Interviewer: The target is the Alpha-amylase/branching enzyme C-terminal all beta domain-containing protein: MPGDWWRQRADLRAYLGFMWAHPGKQLLFMGQEFAQGAEWSEAHGPDWWLLDPHYGAEADHRGVRDLVRDLNAVYGRTPALWQGDTEPSGFRWVSGDAAEDNVFAFLRYDADGSPLLTVSHFAPVVRHDYRVGVPDDVPAWHEALNTDAARYGGTDLTHPDPVKPEPQPRHGFPASIRLTLPPLATVWLRPA

The starting minibinder is: RRAIFVKYPGATEEEARAVLALFMEQYDLDELDRPILRKIEYDGKTYDVFAMRIGDMWMINIDR

Backbone model:
Amino acid sequence: MPGDWWRQRADLRAYLGFMWAHPGKQLLFMGQEFAQGAEWSEAHGPDWWLLDPHYGAEADHRGVRDLVRDLNAVYGRTPALWQGDTEPSGFRWVSGDAAEDNVFAFLRYDADGSPLLTVSHFAPVVRHDYRVGVPDDVPAWHEALNTDAARYGGTDLTHPDPVKPEPQPRHGFPASIRLTLPPLATVWLRPA
Amino acid sequence: RRAIFVKYPGATEEEARAVLALFMEQYDLDELDRPILRKIEYDGKTYDVFAMRIGDMWMINIDR
């Protein structure tokens, strides 16, 4: 059914945003028909989707291809995503309890302590004014990437203006931001 | 076609395979209808295991 393909493509885009931001470069592939190991590179990320005709040929090539290109570009210019890959100080869950919201959020830190916030929403609904905990030393957040952007085939619920924190504690942080969470999407936020 | 992809920063391949096996004993991947994040104890260490299903693919992230 067409609706099934739309959801799977959105899920894939959301996961790619999550995975590109998640620490680590090693990927173990375990499949009955595709048994291969792959190592994810800092500059390019894993290419197994684009090289495997069983997965790449059946996906929306343009939307996914454009997303991977932009993920690589933003990753390369965001040291928080690769400087602390092997250190506990380079990663912190903000929200990892997979309760009723299906929202997973974490922070990456560069060597200077400058952060990148990743918020993944794995539900097919929009959440308005969703509050995510953030450090209190960042005066504003800019959306660096959003897998729901229209250019990737999403619904285009993006944050073009910087998002300012409020002094409302959340997720064990002293401050928080309010976001519109798109359906089945991941957003990356960096200090503005 | 079924595939399982495992990203395992800070763990060896042997540790990742063992943690994944323990995770799959506790959680039925075929019945996974939303992403989950669960703790798995192995060899005196605690691992965070993120799991998500996309069609016939399972995406697993194992963190220590």
């Amino acid at each position: 059914m067409p609706g099934d393909w739309w959801r799977q493509r959105a899920d894939l885009r959301a996961y790619l945003g999550f995975m590109w931001a998640h620490p680590g470069k090693q990927l173990l592939f375990m499949g009955q028909e595709f048994a291969q190991g792959a190592e994810w590179s800092e500059a390019h990320g894993p290419d197994w989707w684009l090289l495997d005709p069983h997965y790449g040929a059946e996906a929306d090539h343009r939307g996914v291809r454009d997303l991977v290109r932009d993920l690589n570009a933003v990753y390369g210019r965001t040291p928080a995503l690769w400087q602390g890959d092997t250190e506990p100080s380079g990663f912190r869950w903000v929200s990892g309890d997979a309760a009723e919201d299906n929202v997973f959020a974490f922070l990456r830190y560069d060597a200077d302590g400058s952060p990148l916030l990743t918020v993944s929403h794995f539900a097919p609904v929009v959440r308005h004014d969703y509050r995510v905990g953030v450090p209190d030393d960042v005066p504003a957040w800019h959306e660096a990437l959003n897998t729901d952007a229209a250019r990737y085939g999403g619904t285009d619920l993006t944050h073009p203006d910087p998002v300012k924190p409020e002094p409302q504690p959340r997720h064990g942080f002293p401050a928080s931001i309010r976001l519109t969470l798109p359906p089945l999407a991941t957003v990356w936020l960096r200090p503005a | 076609r079924r595939a399982i992809f495992v990203k395992y920063p800070g763990a060896t391949e042997e540790e990742a395979r063992a943690v994944l096996a323990l995770f799959m004993e506790q959680y039925d991947l075929d019945e996974l209808d939303r992403p989950i994040l669960r703790k798995i104890e192995y060899d005196g260490k605690t691992y965070d295991v993120f799991a998500m299903r996309i069609g016939d693919m399972w995406m697993i992230n194992i963190d220590r």

Designer: Every structure and binding verdict here comes from prediction, not measurement.

Interviewer: Is P35E/F50I/M52I predicted to bind better or worse than the starting design, our first reference?

Designer: Far worse. Binder Pro35, Phe50 and Met52 together cover an aromatic patch of target Tyr15, Phe18, Phe104 and Phe122. The variant cannot be placed reliably; adding charge and removing a ring may spoil that hydrophobic fit.

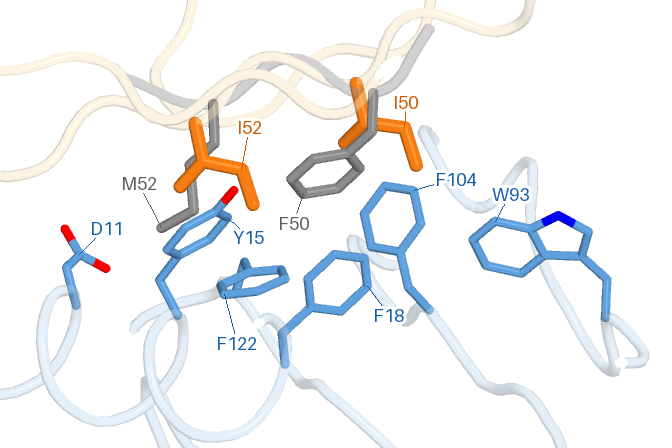
F50I/M52I near target Tyr15, Phe18, Phe104 and Phe122, with old side chains gray, new ones orange and target residues blue. Dashes in these pictures mark polar contacts in a single prediction; the text counts only contacts that most of the models share.

Interviewer: Is predicted binding lower or higher after F5N/M24E/D63T?

Designer: Higher, so this becomes the reference. On the binder's first strand, Phe5 lies against target Phe29 and Trp49, whereas Asn5 hydrogen-bonds to target Tyr15 and Gln26. The pose shifts, pairing that strand's backbone with target Phe29 and Gly31. Binder Thr63 trades a hydrogen bond to target His22 for packing against His22 and Phe91, while binder position 24 has no lasting contact either way. No edit can take sole credit.

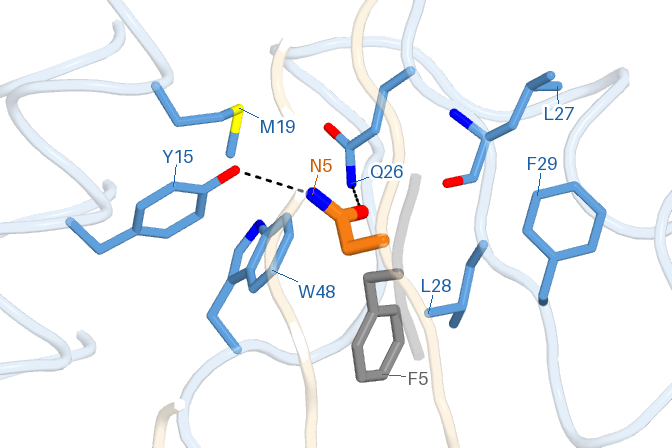
F5N among target Tyr15, Gln26 and Phe29.

Interviewer: Would A3L/V6L be expected to lose grip?

Designer: Yes, its predicted grip loosens. Binder Ala3 only grazes the target, while Leu3 reaches target Leu28 and Met30. Binder Leu6 keeps valine's backbone bond to target Leu27 and touches Phe29. However, binder Phe50 loses target Tyr15, which may offset those gains.

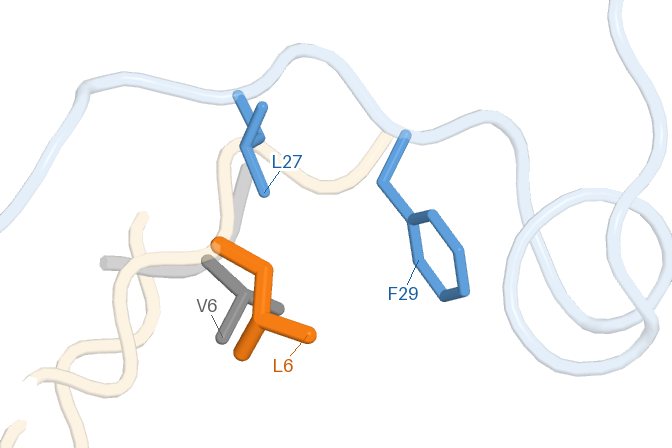
V6L beside target Leu27 and Phe29.

Interviewer: Stronger or weaker for P35I?

Designer: Weaker, in the prediction. Like proline, isoleucine in this binder loop meets target Phe104 and Phe122, but binder Arg2 loses its backbone bond to target Gly31. Proline's rigidity may help seat the binder.

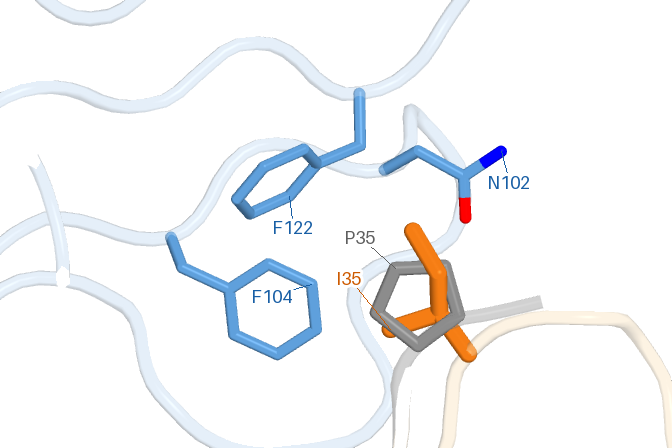
P35I near target Asn102, Phe104 and Phe122.

Interviewer: Would V6F/L37A/I62K bind better or worse?

Designer: Far worse than the reference, as modelled. On the binder's second strand, Leu37 spans target Trp93, Gly96 and Phe104; alanine reaches only Phe104. Binder position 6 keeps its backbone bond, and 62 still just brushes target His22. Lost hydrophobic coverage is a plausible cause, though not an isolated one.

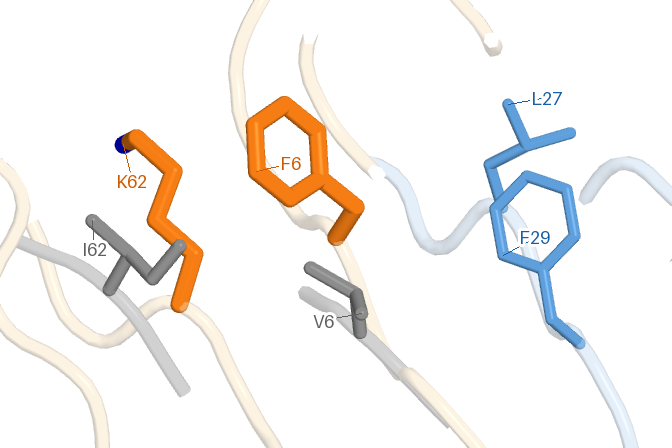
V6F/I62K, with target Leu27 and Phe29.

Interviewer: Is computed binding lower or higher after R2Y/R17A?

Designer: Lower. Binder Tyr2 preserves arginine's backbone bond to target Gly31. In the binder's helix, Arg17 rests against target Phe29 and Phe34, while alanine hardly reaches Phe34, so a long side chain may help there.

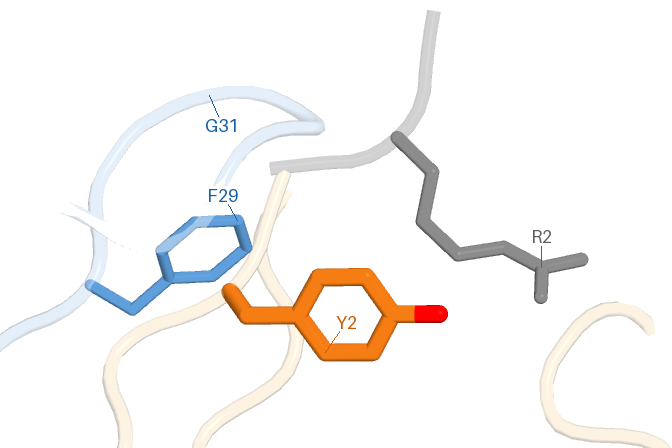
R2Y near target Phe29 and Gly31, with the old binder overlaid on the new pose.

Interviewer: Would Y8V/L37F/F50Y lose grip?

Designer: Yes, its predicted grip loosens sharply. In the reference, binder Tyr8 lies along target Lys25 and Leu27, while binder Leu37 and Phe50 share target Phe104. No dependable pose emerges for the variant, so its contacts cannot explain the loss.

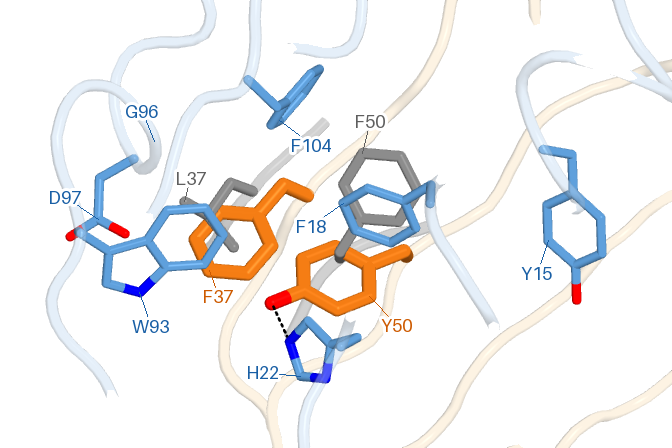
L37F/F50Y among target Tyr15, Phe18, Trp93 and Phe104.

Interviewer: And F50L alone: stronger or weaker?

Designer: Much weaker, by prediction. On the binder's third strand, Phe50 touches target Tyr15, Phe18, Phe104 and Phe122; leucine retains only Phe18 and Phe104. Hydrophobicity alone seems insufficient without the broad ring to span this patch.

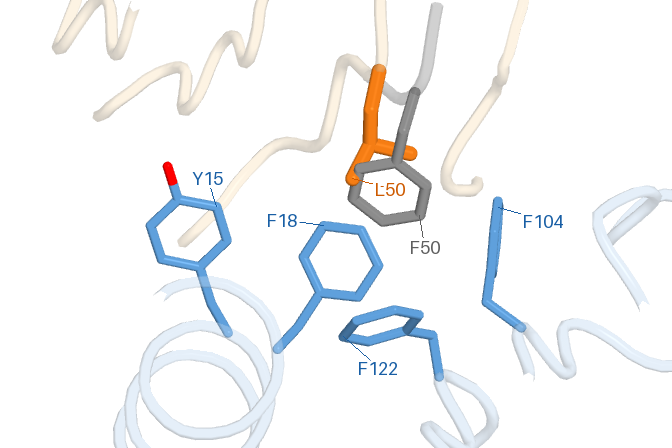
F50L facing target Tyr15, Phe18, Phe104 and Phe122.

Interviewer: Is R2K/F50L expected to bind better or worse?

Designer: Far worse than the reference. Binder Arg2 normally pairs with target Gly31, but this variant's placement is uncertain. F50L is damaging by itself, so the lysine's effect remains unclear.

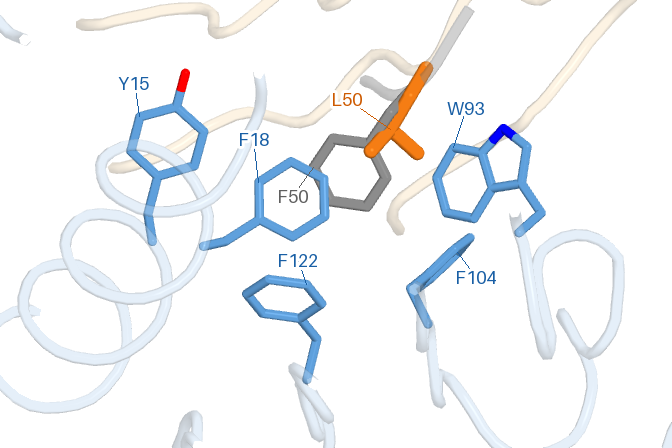
F50L with target Tyr15, Phe18, Trp93, Phe104 and Phe122.

Interviewer: Does N61K leave predicted binding lower or higher?

Designer: Much lower. On the binder's fourth strand, Asn61 hydrogen-bonds to target Tyr15 and nestles against Phe18 and His22. Lysine instead bonds to target His22 and the Pro23 backbone. The short, neutral amide apparently suits the space beside Tyr15 better.

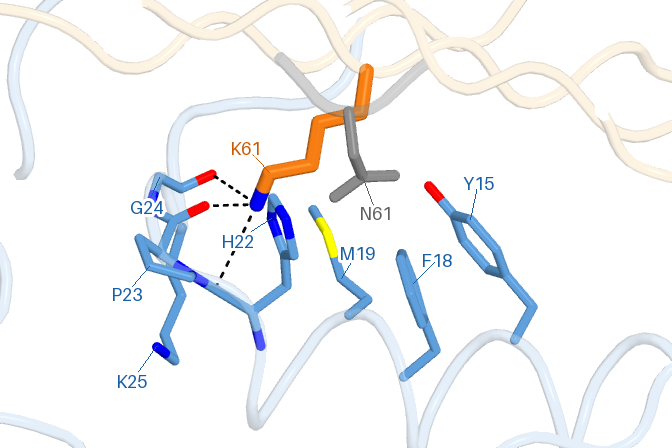
N61K near target Tyr15, Phe18, His22 and Pro23.

Interviewer: Would I4L/P35Y lose its hold?

Designer: Yes, its modelled grip loosens greatly, and no trustworthy pose remains. Binder Ile4 originally pairs with target Phe29, and binder Pro35 meets target Phe104 and Phe122. Losing a strand-favoring isoleucine or a rigid proline could each contribute.

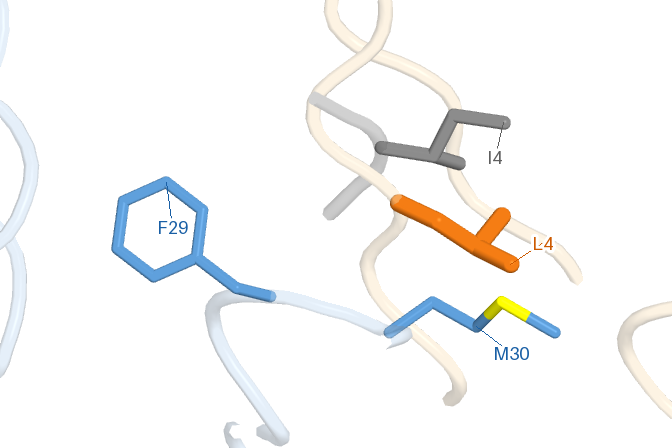
I4L beside target Phe29 and Met30.

Interviewer: Which word fits A3L/Y8F, stronger or weaker?

Designer: Stronger, in the prediction, and both edits join the reference. Binder Leu3 settles against target Met30, which alanine only skims. Binder Phe8 gives up tyrosine's backbone bond to target Lys25 and contact with Leu27, while binder Lys7 gains a bond to the target Gly24 backbone. A3L also appears in a losing pair, so the credit is uncertain.

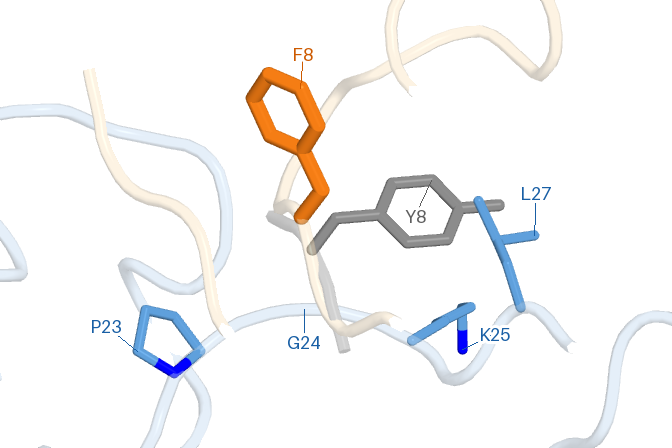
Y8F near target Gly24, Lys25 and Leu27.

Interviewer: Would V6L alone now bind better or worse?

Designer: Worse than the reference, as computed. Either binder residue pairs with target Leu27 and touches Phe29, but binder Lys7 loses its bond to target Gly24, and binder Ala16 leaves target Phe29. The smaller, beta-branched valine may suit this strand better.

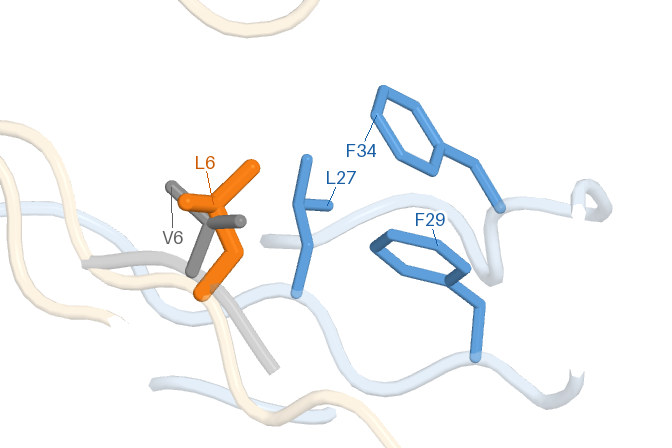
V6L with target Leu27, Phe29 and Phe34.

Interviewer: Is predicted binding lower or higher after P9A?

Designer: Much higher, and the edit is kept. Binder Pro9 contacts target Pro23, Gly24 and Thr86; alanine keeps only Pro23. Yet binder Phe8 recovers the backbone bond to target Lys25, and binder Asn5 engages target Tyr15 and Trp48. Removing proline probably frees the strand to pair more regularly.

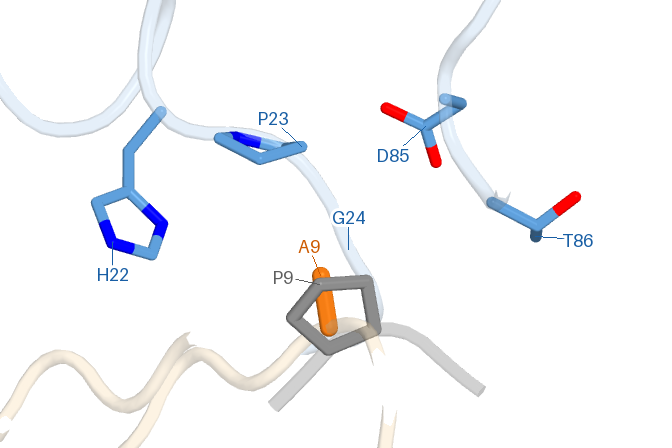
P9A near target Pro23, Gly24 and Thr86.

Interviewer: Would R1Y/V6E lose grip?

Designer: Yes, its predicted grip loosens severely. Binder Tyr1 reaches target Gly31, where arginine has no stable contact. Binder Glu6 still pairs with target Leu27 but loses valine's contact with Phe29, and charge likely fits poorly between those hydrophobic residues.

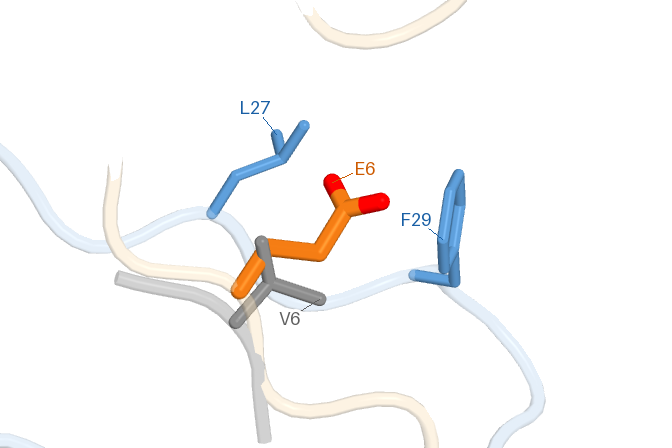
V6E beside target Leu27 and Phe29.

Interviewer: Which design comes out best overall?

Designer: The one carrying A3L/F5N/Y8F/P9A/M24E/D63T, predicted to bind far better than the start: RRLINVKFAGATEEEARAVLALFEEQYDLDELDRPILRKIEYDGKTYDVFAMRIGDMWMINITR

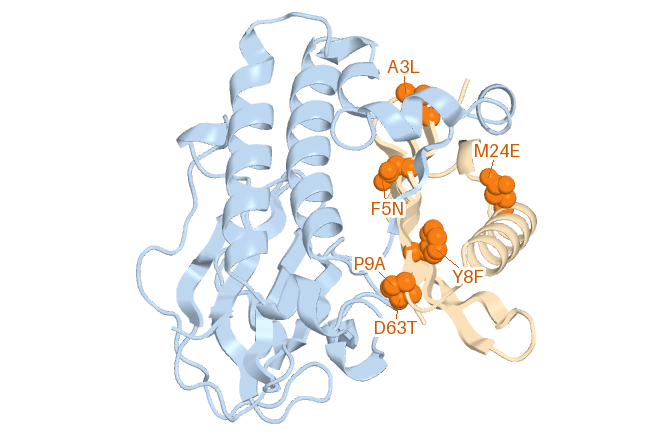
The final complex, target pale blue and binder pale orange, with side chains that differ from the start as orange spheres.

Interviewer: What does this target want from a binder?

Designer: The predictions favor a first strand whose positions 2, 4, 6 and 8 pair with the backbone of target Gly31, Phe29, Leu27 and Lys25. Along that binder strand, they prefer compact valine at 6 and alanine over proline at 9. Hydrophobic Leu3 and Phe8 and hydrogen-bonding Asn5 have support only in combinations.

Against the target's aromatic patch, they favor the binder's Phe50 ring, rigid Pro35 and small polar Asn61, probably helped by hydrophobic Leu37. They argue against aliphatic replacements at 50, lysine at 61, bulk or charge at 6, and giving up proline at 35.